Designing a minibinder against a CDGSH-type zinc finger protein

The target is a CDGSH-type zinc finger protein from Actinomycetes, or possibly one domain of it. The site spans several strands, the loops around the CDGSH motif and a short helical stretch.

Target sequence: MEQSGAQRPEVTITPCADGPLLVRGAVELRTQDGELIDPGRATIALCRCGRSAIKPFCDGSHKVAGFRAPSGPLRDPLRPEPDSAG

Starting binder, 91 residues: SRLEKKLEKLLDLIDEKDFDNNEEDIIAAGYFLQYIYDAIMDKEDKKETKESFEEHGEFLKEVAEKLKKKYPEIYELYKEVVEEMMKELLQ

Modelled complex:
């Protein structure tokens, strides 16, 4: 678990570098009208690149399209702006 | 069908594993192969399905290399599924 190493959220969402959002844990995935979507798997890969043929799920199109995005935010809204080197 | 059963077994193996955060491509390959199978069975535009499969060739190869090194039991079934899909699409 990511924060204190003890009882942390049962769900994590990881933006994979140059790839999808990886969702671990017990979640409900729903349409904007509230209908339940069955992801078919316990660990879910959600499209970030916009190119998947099976949105919202990742189908590997990010590799085909050469999608580039870091794992972390380009600008961390919770971190002071002055030092981006580290 | 025999491809259906192999794919279901492959996807079950993928779902049983707790892959690392840098192994998301394996999960995505599972989604992609399900999509290709559904497209084959639905008999929609075969040309479009074949093109999608071919465009993902390098992606599928990279996943295969990763599986071969770290998850050889999954690799063997993955290879069979990919090869059979290729044959279905080349007809």
């Amino acid at each position: 678990m990511e924060q204190s190493g003890a009882q942390r959220p049962e769900v994590t969402i990881t933006p994979c570098a140059d790839g999808p959002l990886l969702v671990r844990g017990a979640v409900e995935l729903r349409t904007q009208d509230g209908e339940l979507i069955d992801p078919g798997r316990a660990t879910i890969a959600l499209c970030r690149c916009g190119r998947s043929a099976i949105k919202p799920f990742c189908d590997g199109s990010h590799k085909v399209a050469g999608f580039r995005a870091p794992s972390g935010p380009l600008r961390d809204p919770l971190r002071p702006e002055p030092d981006s080197a580290g | 069908s025999r491809l259906e059963k192999k794919l279901e077994k492959l996807l079950d193996l993928i779902d049983e594993k707790d892959f690392d955060n840098n192994e998301e491509d394996i999960i995505a390959a599972g989604y992609f192969l399900q999509y290709i199978y559904d497209a084959i069975m639905d008999k929609e535009d075969k040309k479009e399905t074949k093109e999608s499969f071919e465009e993902h060739g390098e992606f599928l190869k990279e996943v295969a290399e990763k599986l071969k090194k770290k998850y050889p039991e999954i690799y063997e079934l993955y290879k069979e599924v990919v090869e059979e899909m290729m044959k279905e699409l080349l007809q």

All structures and effects on binding here come from prediction, so treat them as plausible guesses and not as measurements.

Initially, the binder's first helix meets target R41, and the following loop meets target T14, L22 and R24. Helix 2 crosses the middle of the site, near target A45, F57 and C58, while helix 3 lies along target D59 to V64. Each mutant is made from the best design so far, the incumbent, and compared with it. Mutations always refer to the binder.

The first mutant combines L to E at position 11, F to Q at 19, N to Q at 21 and H to L at 56, and it ranks worse. Binder E11 gains a salt bridge to target R41, but the loop loses hydrogen bonds to target T14 and R24. Leucine at 56 also lacks histidine's hydrogen bond to the target D59 backbone. These losses probably outweigh the gains, which include a bond from binder N22 to target R24.

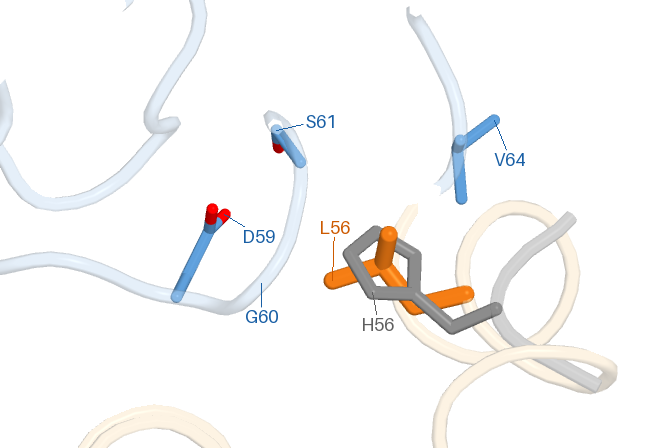
H to L at position 56 beside target D59, G60, S61 and V64, with the old side chain gray, the new one orange and target residues blue. Throughout, dashed lines are the polar contacts of just the one model drawn; the text counts only contacts that most of the models share.

Next come D to A at position 20, E to Y at 24, I to Q at 27 and A to L at 28. The calculation strongly disfavors them and cannot place the binder reliably. In the incumbent, binder E24 rests against target C16, P20 and L22, and binder A28 against target C58. Larger side chains may not fit there, though no single mutation can be blamed.

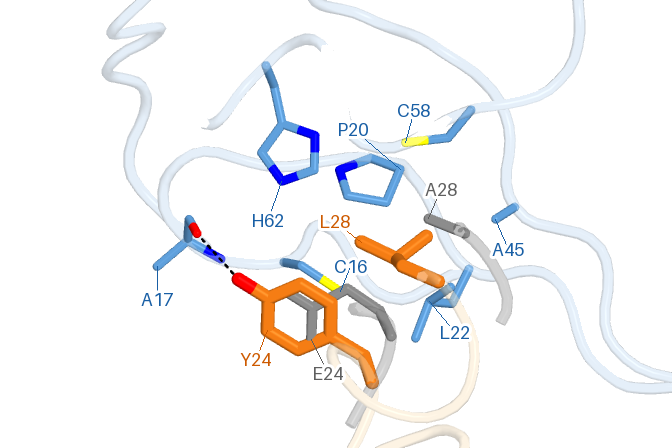
E to Y at position 24 and A to L at 28, with target C16, P20, L22 and C58.

With F to L at position 19, E to R at 24, A to T at 28 and Y to L at 31, the design ranks far worse, and its docking is uncertain. Binder Y31 normally touches target R41, A45, I54 and F57 and hydrogen-bonds to the target P39 backbone. Leucine can make no such bond, and the other mutations may crowd the interface.

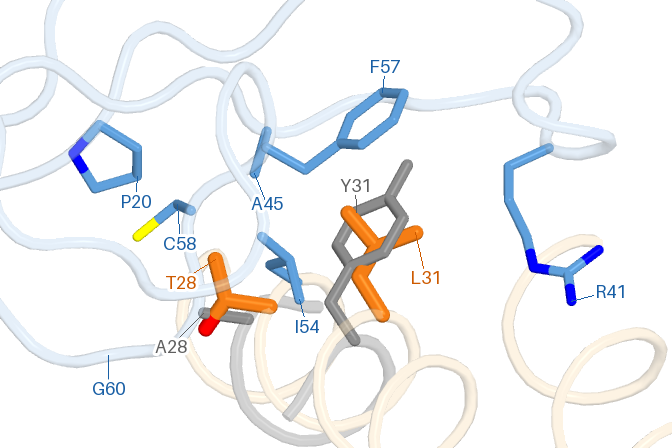
Y to L at position 31 and A to T at 28, near target A45, I54, F57 and C58.

Changing E to T at position 24, I to T at 27, Y to I at 31 and E to K at 55 is heavily disfavored. No dependable complex emerges. Binder I27 had rested on target T43, so one guess is that shrinking it while also removing the tyrosine weakens the center of the interface.

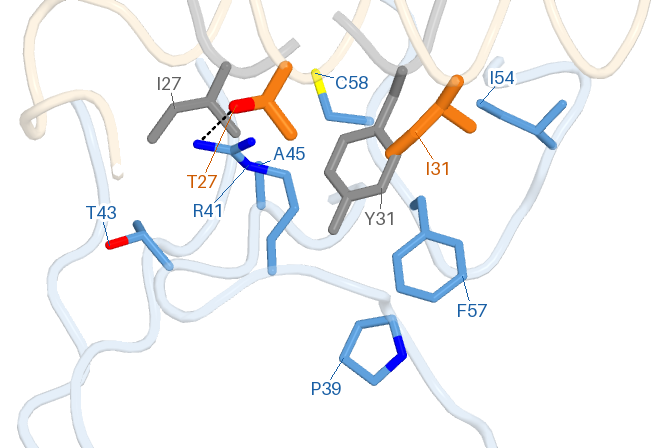
Y to I at position 31 and I to T at 27, near target R41, T43, A45 and F57.

A mutant with Y to R at position 35, E to G at 55, H to M at 56 and E to L at 62 ranks worse. Binder R35 keeps target I54 but loses A53. Methionine still touches target G60 and V64 without bonding to the D59 backbone, and binder L62 gives up the salt bridge to target K63. Helix 3 seems to need its polar contacts, and glycine may also loosen it.

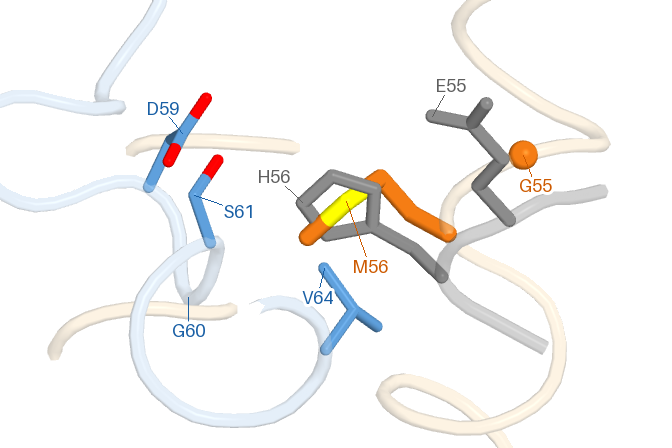
H to M at position 56 and E to G at 55, beside target D59, G60 and V64.

The calculation disfavors the combination of N to D at position 21, Y to F at 31, H to R at 56 and V to A at 82. Binder D21 and R56 form salt bridges with target R24 and D59, respectively. However, phenylalanine lacks the hydroxyl to bond with target P39, and binder Y35 loses target A53. Extra salt bridges evidently do not guarantee a better prediction.

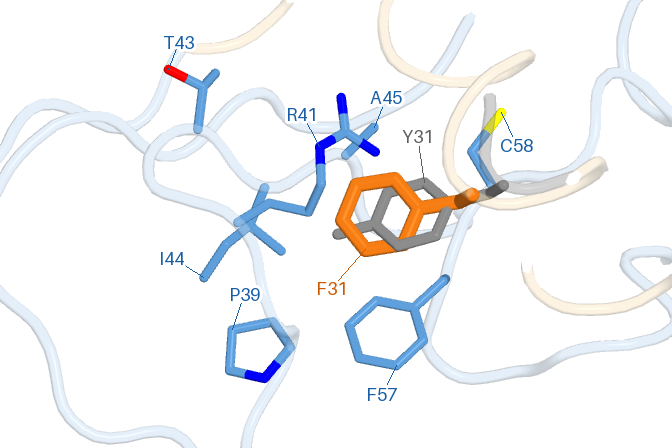
Y to F at position 31, among target P39, R41, I44, A45 and F57.

Pairing N to P at position 21 with H to R at 56 also ranks worse. Arginine again pairs with target D59 and hydrogen-bonds to S61. Proline keeps the packing on target T14 and L22 but drops asparagine's hydrogen bonds, and binder E24 leaves target L22. With gains and losses mixed, the contacts do not settle the cause.

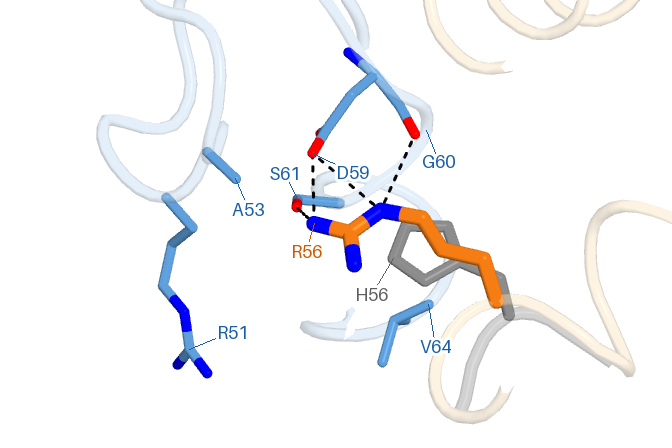
H to R at position 56, with target D59, G60, S61 and V64.

E to A at position 24 together with Y to Q at 31 is favored by the calculation, and this mutant becomes the incumbent. Binder Q31 hydrogen-bonds to the backbone of target A45 and C58 while packing on A45 and F57. Binder A24 touches only target L22. Nearby, binder D25 gains a hydrogen bond to target H62, and binder I27 reaches target I44. The smaller residues plausibly let helix 2 settle in, with glutamine's amide satisfying exposed backbone groups, but their contributions cannot be separated.

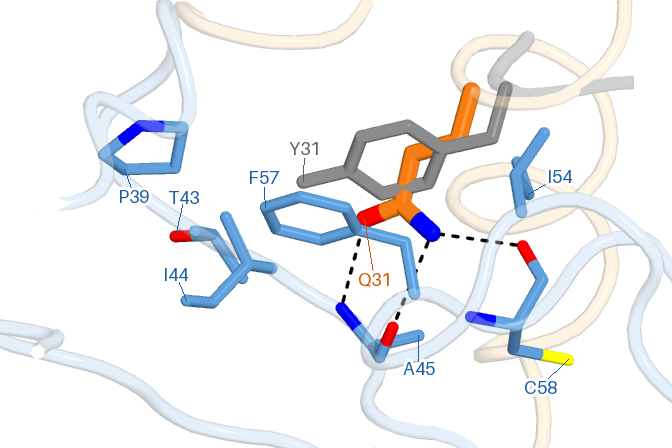
Y to Q at position 31, among target I44, A45, F57 and C58.

On that background, D to N at position 18, D to T at 25, Q to E at 31 and F to Y at 59 rank far worse. Binder E31 abandons the backbone bonds for a salt bridge with target R41. Unlike an amide, a charged carboxylate cannot donate hydrogen bonds, which may explain the switch. Binder N18 loses the salt bridge to target R24, and binder T25 loses the polar links to target H62 and K63. Tyrosine at 59 packs much as phenylalanine did.

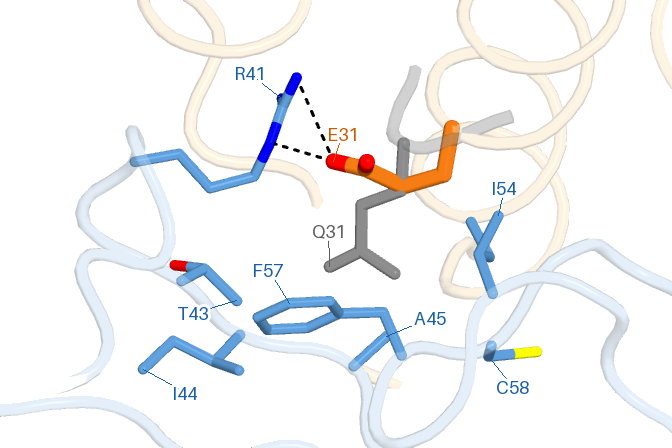
Q to E at position 31, with target R41, A45, F57 and C58.

The next mutant carries L to F at position 11, D to I at 12, D to A at 15 and E to D at 62, and is disfavored. Helix 1 lets go of target R41 and A42, losing the salt bridge from binder D12 and the hydrogen bond from binder D15. The shorter acid at 62 only grazes target K63. Both edges of the interface appear to suffer.

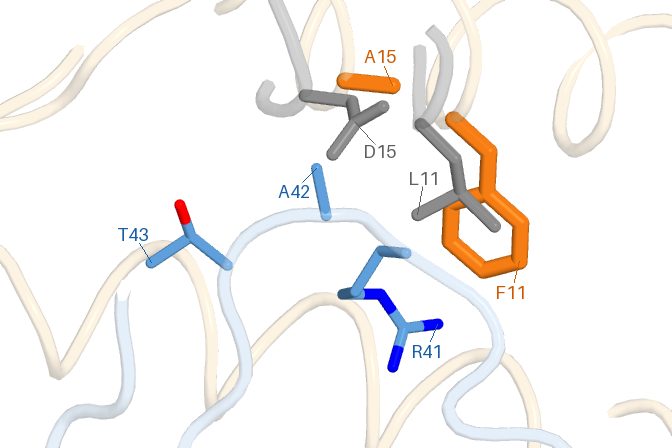
D to A at position 15 and L to F at 11, near target R41, A42 and T43.

D to N at position 12 with E to Q at 55 leaves the ranking about level, so the incumbent stays. The salt bridge to target R41 disappears, as does the bond from binder D25 to target H62. Neither looks essential here, and position 55 hardly reaches target V64 either way.

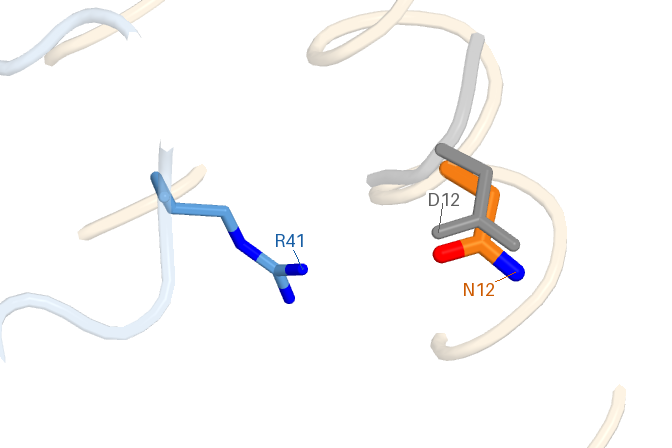
D to N at position 12, beside target R41.

For N to P at position 21 and Y to L at 37, the calculation has no real preference, and neither is kept. Proline trades a hydrogen bond to target R24 for packing on L22, while binder A24 loses that same leucine. Position 37 makes no lasting contact. It looks like an even exchange.

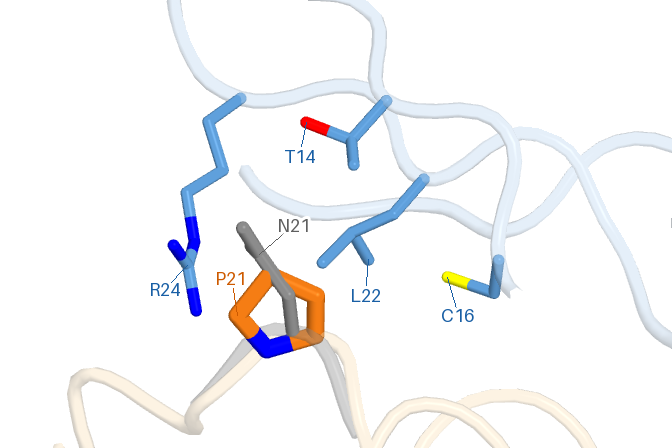
N to P at position 21, with target T14, C16, L22 and R24.

F to Y at position 19 plus F to K at 59 ranks far worse. Binder Y19 preserves the backbone bond to target R24. Lysine loses the packing on target K63, perhaps through charge repulsion, and contacts target S61 and V64 instead. Binder N21 also leaves target T14 and R24, suggesting a shift across the interface.

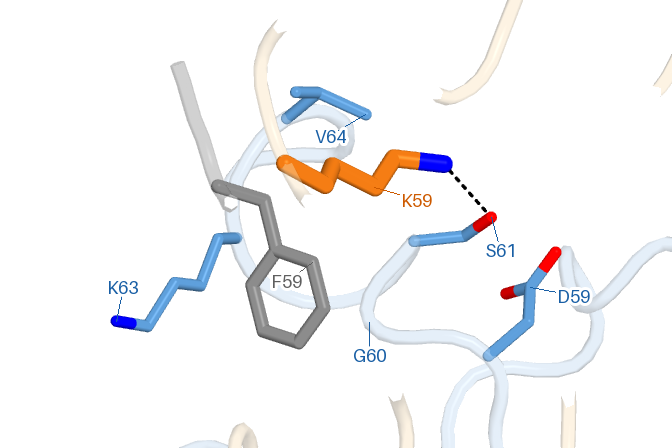
F to K at position 59, near target G60, S61, K63 and V64.

The calculation favors N to P at position 21, Q to E at 34, S to Y at 52 and H to R at 56, and all are carried forward. Where serine made no steady contact, binder Y52 packs on target A53 and D59 and hydrogen-bonds to D59. Binder R56 keeps histidine's bonds to target D59 and S61 and adds a salt bridge to D59. Binder P21 rests on target T14 and L22, while binder E34 stays clear. Since the same proline and arginine ranked worse earlier, the tyrosine or the remodelled helix 2 may make the difference.

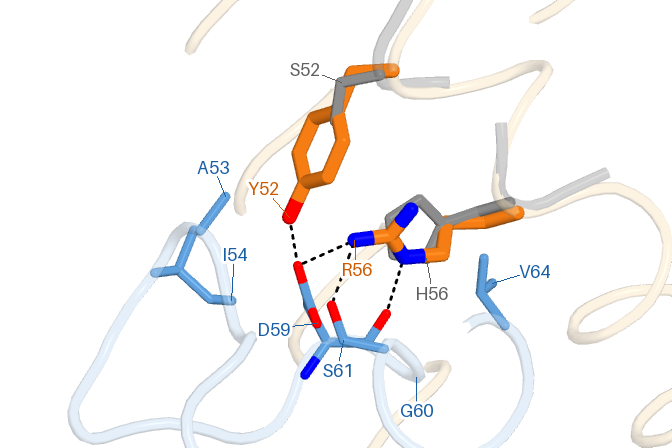
H to R at position 56 and S to Y at 52, around target A53, D59, S61 and V64.

Against this incumbent, L to W at position 11, D to E at 12, D to E at 18 and F to Q at 19 rank worse. Tryptophan packs on target R41, but the longer acids lose their salt bridges to target R41 and R24. Binder Q19 also loses the backbone bond to target R24. Preserving charge is apparently not enough when the geometry changes.

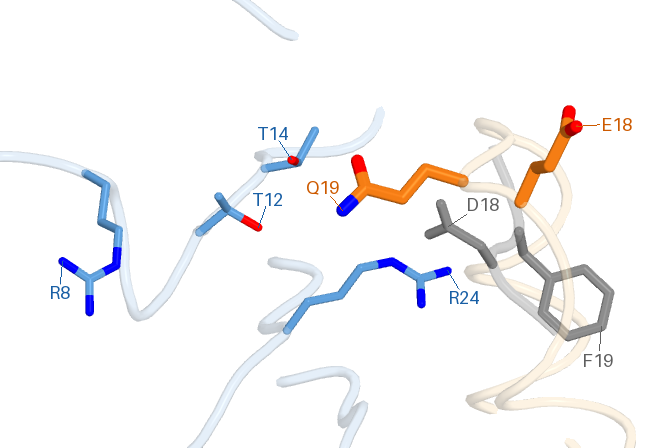
F to Q at position 19 and D to E at 18, near target T14 and R24.

Q to V at position 31 with R to Y at 56 is strongly disfavored, leaving no trustworthy binding arrangement. Valine cannot reproduce glutamine's bonds to the target backbone, and tyrosine cannot form a salt bridge with target D59. Either loss could be responsible.

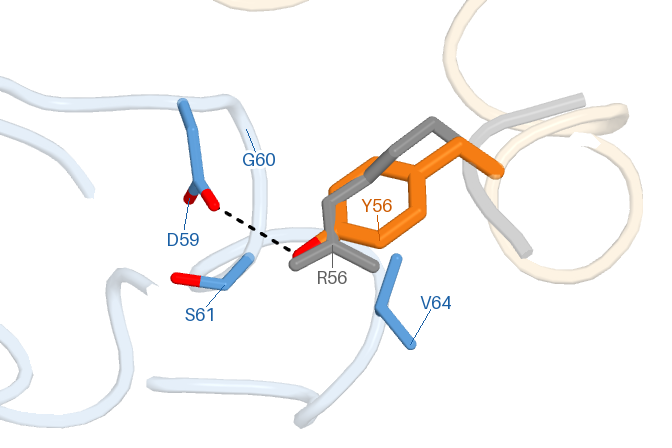
R to Y at position 56, beside target D59, G60, S61 and V64.

A mutant with I to V at position 14, D to P at 20, K to R at 50 and K to L at 66 ranks better and takes over. Position 20 only brushes target R24 before and after, and the others make no steady contact, so the interface does not explain the gain. Proline might stiffen the loop.

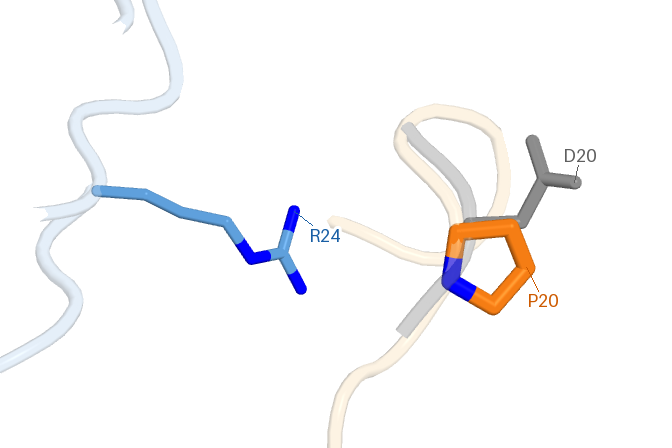
D to P at position 20, beside target R24.

That mutant is the best overall, ranking far better than the start, with a confidently predicted interface.

Final sequence: SRLEKKLEKLLDLVDEKDFPPNEADIIAAGQFLEYIYDAIMDKEDKKETREYFEERGEFLKEVAELLKKKYPEIYELYKEVVEEMMKELLQ

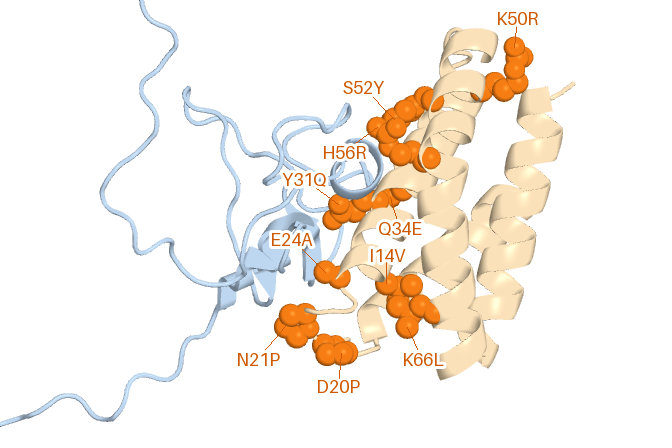
The final complex, with the target pale blue, the binder pale orange and side chains that differ from the start as orange spheres.

So what does this target want? In helix 2, the predictions favor glutamine at binder position 31 for the backbone of target A45 and C58, small residues at 24 and 28, isoleucine at 27 and aspartate at 25 for target H62 and K63. In helix 3, they favor tyrosine at 52 together with arginine at 56 around target D59, phenylalanine at 59 against target G60 and K63, and glutamate at 62 reaching K63. At the other edge, they favor aspartates at 15 and 18 near target R41 and R24, and an aromatic residue at 19.

The predictions argue against added bulk at 24 and 28, aliphatic or acidic residues at 31, hydrophobic replacements at 56 and lysine at 59. Each of these was tried alongside other mutations, so treat them as patterns rather than isolated effects.